Target, a DUF4279 domain-containing protein from Gammaproteobacteria: MQNYTFKILIRIWHPTIDPKIISDSLNIEPNRTCTSGEQRSTPKGTLLDGVYSETYWYTDPYNRGECASTDYLVEDLIEETVSLLEPHISFMHKLIDDGGRIHLQVSTYGDRNYAIELSPSMLQRLSSLKISYLQDVY

Starting design, a 74-residue minibinder: GFILRDPASPDPQFEIDLASAEGRQVVREAAEDAGDPAEVLEAREQIVATDDEEENADARDFLFRRLRDYLIGL

Co-folded model of the target and the binder:
Amino acid sequence: MQNYTFKILIRIWHPTIDPKIISDSLNIEPNRTCTSGEQRSTPKGTLLDGVYSETYWYTDPYNRGECASTDYLVEDLIEETVSLLEPHISFMHKLIDDGGRIHLQVSTYGDRNYAIELSPSMLQRLSSLKISYLQDVY
Amino acid sequence: GFILRDPASPDPQFEIDLASAEGRQVVREAAEDAGDPAEVLEAREQIVATDDEEENADARDFLFRRLRDYLIGL
Repeated sequence: MQNYTFKILIRIWHPTIDPKIISDSLNIEPNRTCTSGEQRSTPKGTLLDGVYSETYWYTDPYNRGECASTDYLVEDLIEETVSLLEPHISFMHKLIDDGGRIHLQVSTYGDRNYAIELSPSMLQRLSSLKISYLQDVY
Repeated sequence: GFILRDPASPDPQFEIDLASAEGRQVVREAAEDAGDPAEVLEAREQIVATDDEEENADARDFLFRRLRDYLIGL
């Protein structure tokens, strides 16, 4: 199994919610948000064509950025992230019930000779939180 | 051109035509944000100069990583 780099994000979409409500309810600061119905723009304020069709909120909850597989087991950081969210299960369910989506996204960078394991217990915890696991491969 | 997309979102709200004037500005901003503008701009120029997906695979991966990170945090 080759070494790789990875990044873990919590990503949330919702048809209409004010993203500040997500931040306050989870007690987590987002890295960036977009609000449904607002003009699209870059982080530096350059206007883009159109408006956001839904609210977007994401965080790197421990601000680790890209992690080396030699420094961290991705499964340990997944566990840490899921543990952070479990106290807020009722709010997570409300997001989904309103038509939102919640991803635990693992992005991987480098060669393809590596593996990631989600135990039966972890799969059940993600399901209970109504979180989709997303593997983003570079 | 080509279109930058968010694979996790079916809504085109993060789509940008990277060949457009708007797309060129986004690439400049992402290059400045990355701290190595020359490398980002070079990747785009390689992709524009050759429309061969196999030949450009590394340059496309590099550019898309930087653009997605800048725009949507990937």

The site comprised target strands bearing basic and aromatic residues, including Lys7, Arg11, Trp13 and Tyr56, and a loop bearing Thr42, Pro43, Lys44 and Thr46. The binder's first helix lay along that loop, while its third helix and a loop near its N-terminus reached the strands. All structures and outcomes described here were computed, not measured in experiments.

Each mutant was made from the incumbent, the best design so far. The first combined Glu32Arg, Arg65Ala and Ile72Val, and its predicted binding was severely impaired. Binder Glu32 and Arg65 had formed salt bridges with target Lys44 and Glu66, respectively, and the backbone of binder Ile72 had hydrogen-bonded to target Tyr56. Lost charge pairing was a plausible cause, but the mutant could not be placed reliably and no change was isolated.

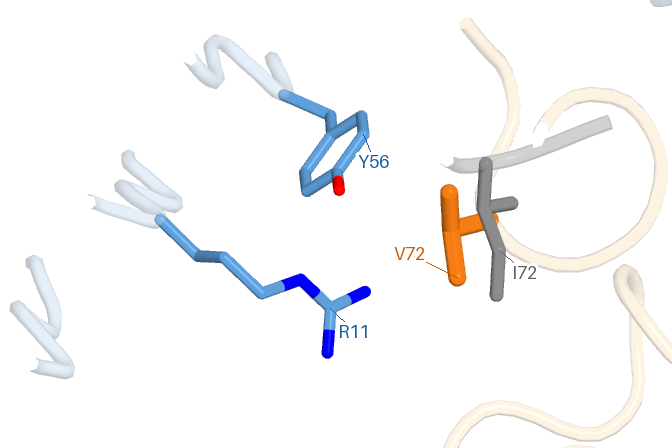
Ile72Val overlaid on the incumbent's pose, with the old side chain in gray, the new one in orange, and target Arg11 and Tyr56 in blue. The close-ups each come from a single predicted structure, whose polar contacts are dashed; some don't hold up in repeat predictions, and the text doesn't count them.

Following Ile72Glu, the binder was expected to bind about as tightly as the incumbent. This third-helix residue gained a salt bridge with target Arg11, and its backbone hydrogen bond moved from target Tyr56 to Tyr58. Binder Asp69 lost its bridge to target Lys7, possibly offsetting the gain, and the change was not kept.

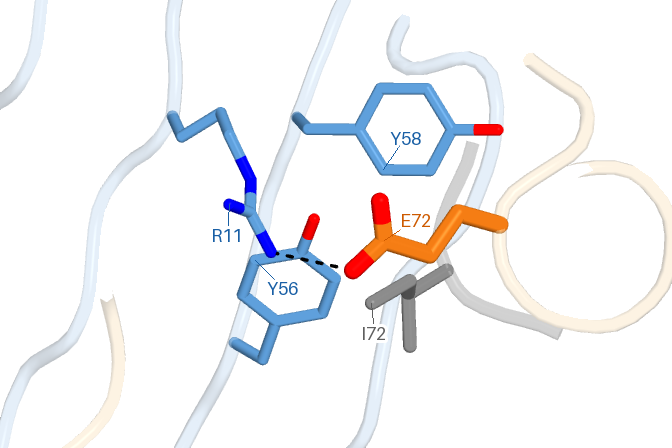
Ile72Glu with target Arg11, Tyr56 and Tyr58.

Asp11Tyr, Glu15Tyr and Arg68Ile together seemed to hurt predicted binding greatly. Binder Asp11 had hydrogen-bonded to target Ser53, and the backbone of binder Glu15 to target Arg40, while binder Arg68 had only grazed the target. With no dependable arrangement for the mutant, the contacts did not identify a cause.

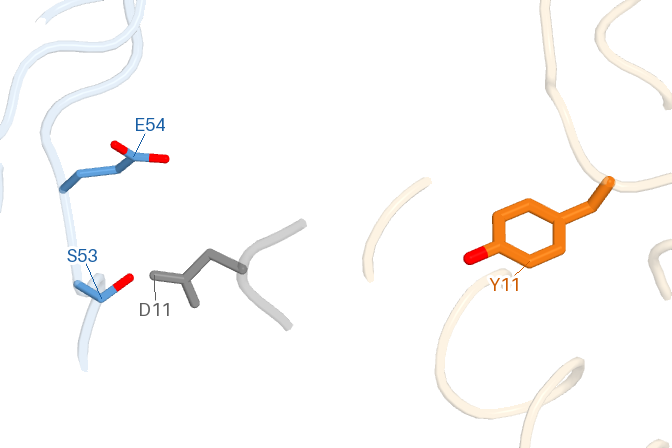
Asp11Tyr overlaid on the incumbent's pose, with target Ser53 and Glu54.

Modelling of Gln13Tyr, Glu22Phe and Tyr70Gln indicated impaired binding. The original residues had rested against target Tyr52, Leu48 and Pro43, respectively, and each had hydrogen-bonded to the target's backbone. Disturbing any of these could have mattered, but the mutant's placement was uncertain.

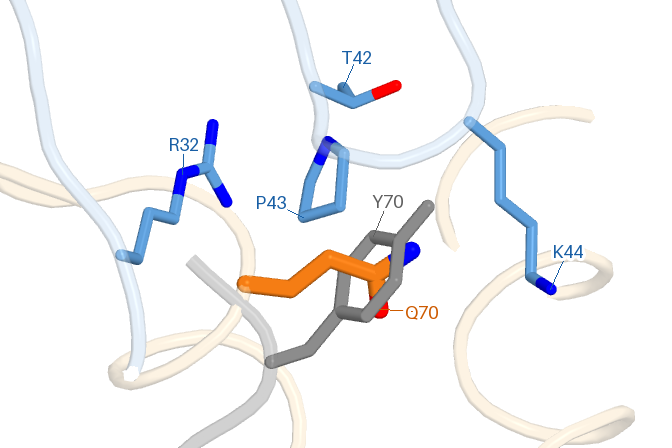
Tyr70Gln with target Arg32, Thr42, Pro43 and Lys44.

After Glu29Gln, the binder was predicted to bind far less tightly. Glu29, in its first helix, had hydrogen-bonded to target Thr42 and Thr46 and lain against target Lys44, and the mutant yielded no trustworthy complex. Because glutamine preserves size but removes charge, the result suggested that this cluster of hydroxyls beside a lysine favored a carboxylate.

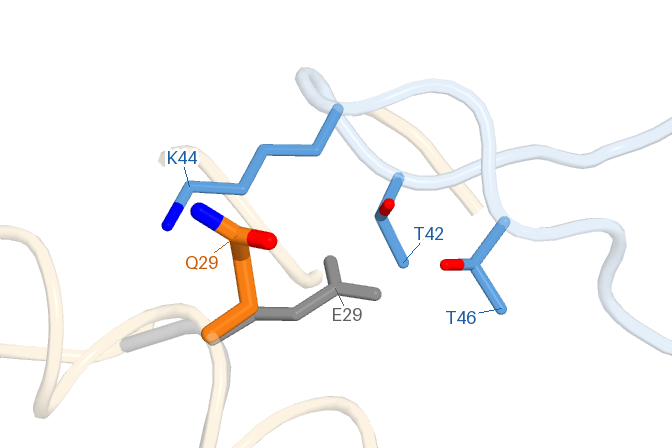
Glu29Gln overlaid on the incumbent's pose, with target Thr42, Lys44 and Thr46.

Arg65Glu appeared to weaken modelled binding. The third-helix arginine had paired with target Glu66 and packed against target Tyr109 and Tyr138. Reversing its charge probably turned attraction into repulsion, although no reliable structure was available to confirm this.

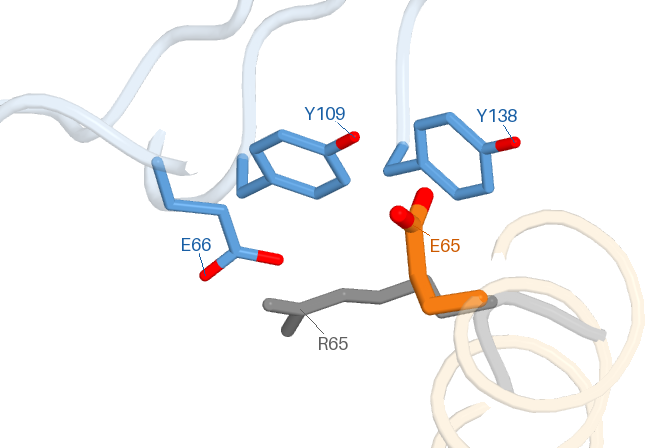
Arg65Glu overlaid on the incumbent's pose, with target Glu66, Tyr109 and Tyr138.

The prediction for Phe14Asn was essentially unaltered binding. In the binder's loop, phenylalanine had contacted target Cys34, Tyr52 and Tyr56, whereas asparagine merely brushed target Arg40. The aromatic packing therefore seemed dispensable, and the incumbent stood.

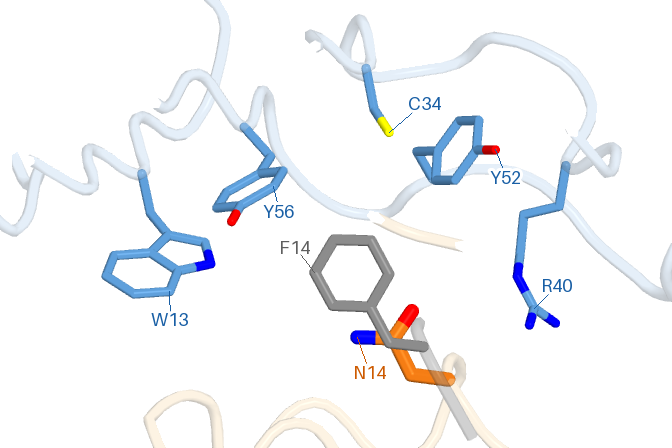
Phe14Asn with target Trp13, Cys34, Arg40, Tyr52 and Tyr56.

With Leu71Ile, expected affinity stayed near that of the incumbent. This third-helix position exchanged a backbone hydrogen bond to target Arg32 for packing against target Thr42. The two hydrophobic isomers apparently served about equally well, and leucine was retained.

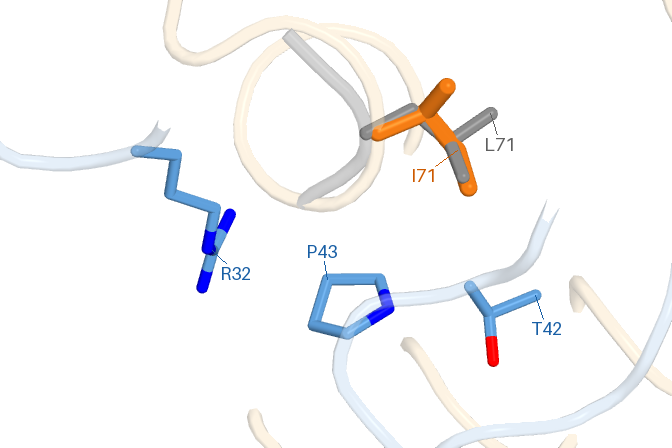
Leu71Ile with target Arg32, Thr42 and Pro43.

Tyr70Ile seemed to harm predicted binding. The binder's tyrosine had lain against target Thr42 and Pro43 and hydrogen-bonded to the backbone of target Lys44. Isoleucine offers neither a flat ring for proline packing nor a hydroxyl, which may explain why no convincing pose emerged.

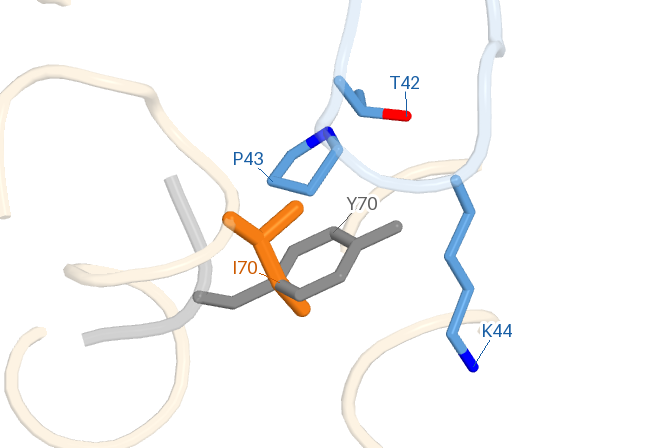
Tyr70Ile with target Thr42, Pro43 and Lys44.

For Ala8Trp, computed binding was little changed. The larger loop residue kept contact with target Trp13, reached target His103 and Leu134, and made a backbone hydrogen bond to target Arg101, while binder Leu71 lost its bond to target Arg32. The wider footprint brought no evident benefit, and alanine stayed.

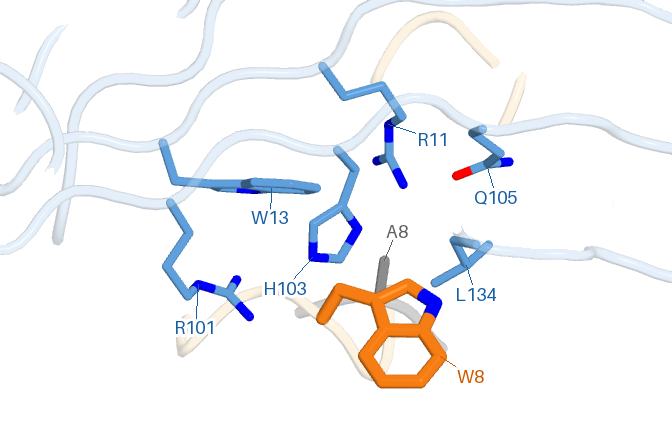
Ala8Trp with target Trp13, Arg101, His103 and Leu134.

Following Phe64Arg, the binder was predicted to bind more tightly, and this mutant replaced the starting design as the incumbent. Neither residue at this third-helix position touched the target consistently, and binder Asp11 lost its hydrogen bond to target Ser53. The contacts did not explain the improvement.

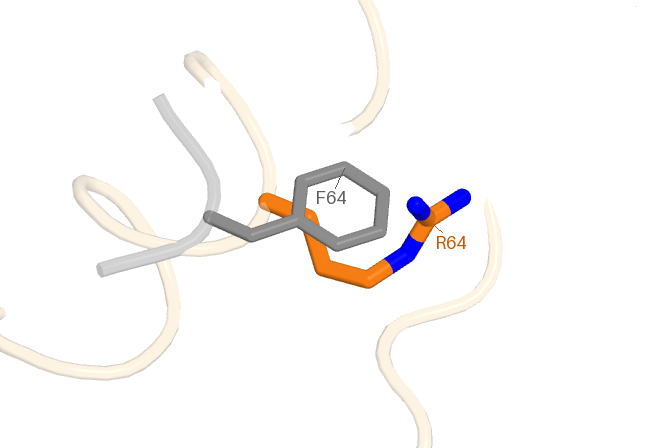
Phe64Arg, with no target residue close enough to be drawn.

Gln13Phe seemed not to matter for predicted binding and was not retained. In the new incumbent, binder Gln13 only skimmed target Arg40. Phenylalanine hydrogen-bonded to that residue through its backbone, an interaction that requires no particular side chain.

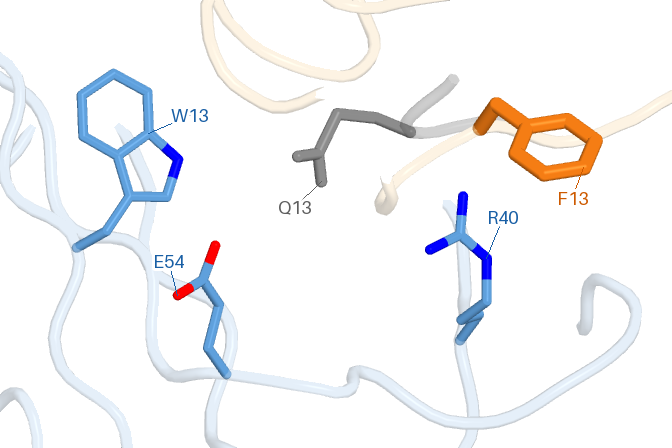
Gln13Phe with target Trp13, Arg40 and Glu54.

Modelling of Gln13Glu with Glu32Tyr gave roughly unaltered binding, and neither was adopted. Binder position 13 remained in marginal contact with target Arg40, while position 32 lost its salt bridge to target Lys44. Either that bridge contributed little, or new contacts from binder Pro10 and Asp11 to target Tyr52, Ser53 and Glu54 compensated.

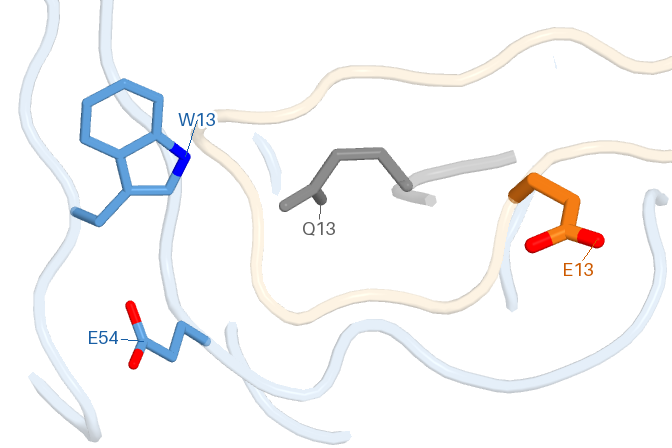
Gln13Glu with target Trp13 and Glu54.

After Glu29Leu, Glu32Gln and Arg65Lys, the binder was expected to bind less tightly. Its Leu29 touched target Thr46 without the former threonine hydrogen bonds, its Gln32 lost the bridge to target Lys44, and its Lys65 kept only the packing against target Tyr138. The pose also shifted. The result was consistent with a need for Glu29, although the changes could not be separated.

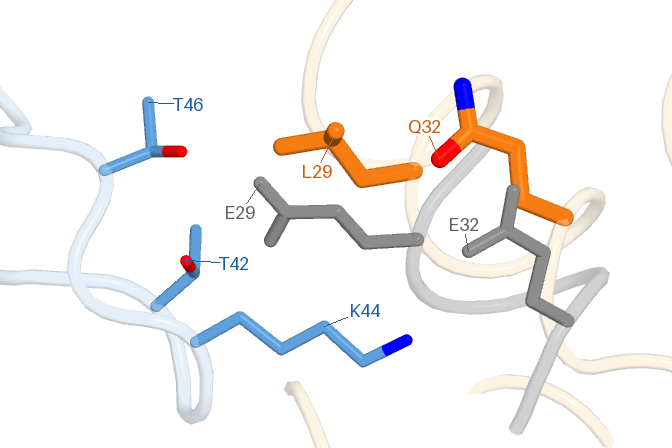
Glu29Leu and Glu32Gln with target Thr42, Lys44 and Thr46.

Phe14His with Gly73Ala appeared to help predicted binding, and both joined Arg64 in the incumbent. Binder Phe14 had by then been resting against target Arg40 and Leu48. In a shifted pose, histidine hydrogen-bonded to target Trp13 and packed against it and target Tyr56. Where binder Gly73 had made only glancing contact, alanine packed against target Pro43 and Tyr58 and formed a backbone hydrogen bond to target Arg32. A polar ring and a helix-favoring methyl group could each have contributed.

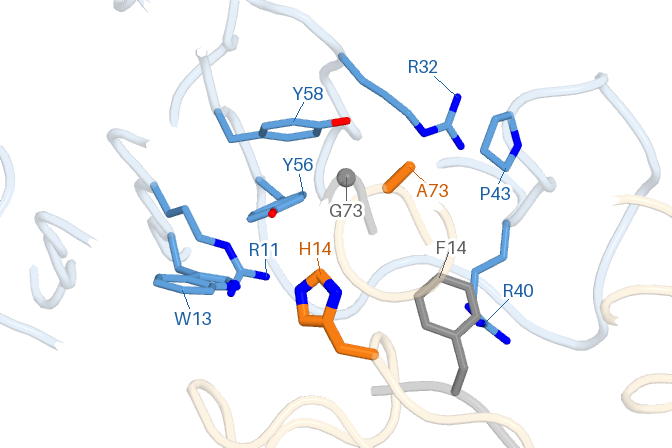
Gly73Ala and Phe14His with target Trp13, Arg32, Arg40, Pro43, Tyr56 and Tyr58.

The prediction for Ser9Ala, Arg65Met and Asp69Glu was improved binding, and all were carried forward. Binder Ala9 touched target Trp13 more lightly than serine had, and binder Glu69 gave up the bridge to target Lys7. Binder Met65 preserved packing against target Tyr109 and Tyr138, while binder Arg68 took over the bridge to target Glu66, losing hydrogen bonds but also its proximity to the like-charged target Lys7. The backbone of binder Ala8 gained a hydrogen bond to target His103. This redistribution may have produced the benefit, though no single change could be credited.

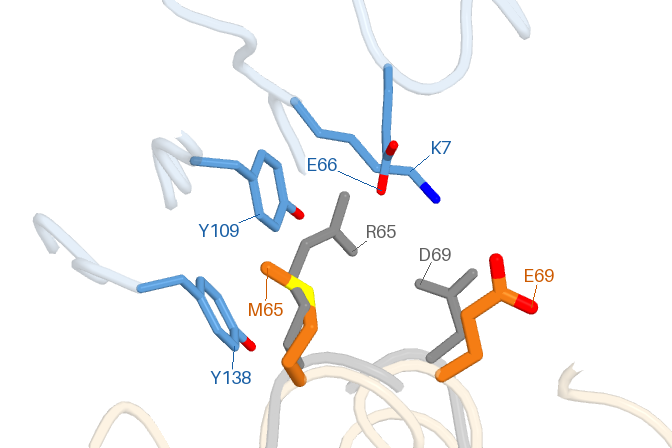
Arg65Met and Asp69Glu with target Lys7, Glu66, Tyr109 and Tyr138.

Following Asp6Tyr, Ala9Ile and Glu69Asp, the binder was predicted to bind far less tightly. Its Tyr6 and Ile9 made no lasting contact, and the bridge from its Asp6 to target Arg11 was gone. Binder Asp69 regained target Lys7 but sat near the like-charged target Glu66. Binder Ala8 lost its contacts with target His103 and Leu134, and binder Arg64 lost a bridge it had acquired to target Asp136, which paired with binder Arg68 instead. Since earlier incumbents had carried Asp69, disruption of the binder's loop was a plausible but unproven cause.

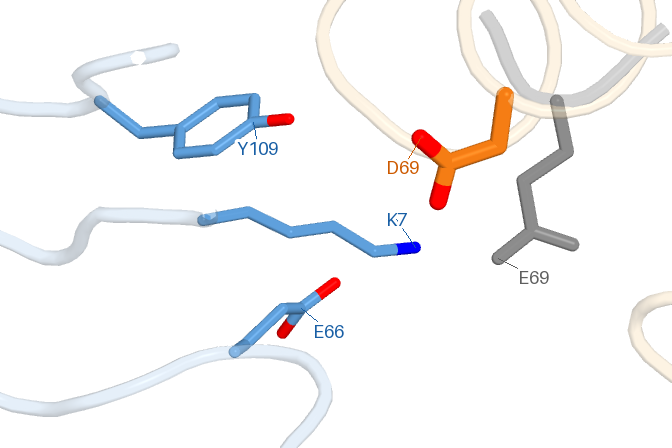
Glu69Asp with target Lys7, Glu66 and Tyr109.

The best design overall carried Ser9Ala, Phe14His, Phe64Arg, Arg65Met, Asp69Glu and Gly73Ala. Its predicted binding was far better than that of the starting design, and its interface was modelled with confidence.

Final sequence: GFILRDPAAPDPQHEIDLASAEGRQVVREAAEDAGDPAEVLEAREQIVATDDEEENADARDFLRMRLREYLIAL

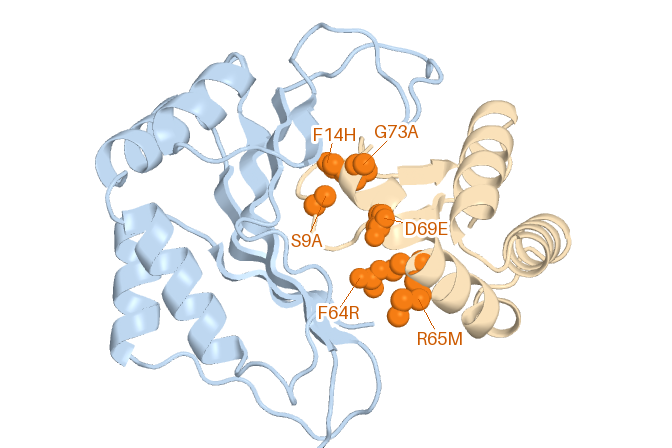
The final complex, with the target in pale blue, the binder in pale orange, and side chains that differ from the start as orange spheres.

The predictions most clearly favored a binder that held the target's Thr42 to Thr46 loop with a carboxylate at position 29 and a tyrosine at position 70, since a single change at either reduced computed binding. Around target Tyr109 and Tyr138, they favored long side chains that could pack while supplying positive charge to nearby acids. In the best design, binder Met65 provided packing, and binder Arg64 and Arg68 paired with target Asp136 and Glu66, respectively. Arg64 was the only change to improve the prediction alone, although its bridge appeared only later.

Combined changes gave less direct support for a binder acid at position 6 facing target Arg11, histidine at 14 beside target Trp13, and alanine at 73 against target Pro43. Binder positions 8, 13, 71 and 72 tolerated the single changes tried, but new contacts there brought no predicted gain. The predictions argued against neutralizing binder Glu29, replacing the ring of binder Tyr70 or placing an acid at binder position 65, and, more tentatively, against exchanging the acids near the binder's N-terminus for bulky tyrosines.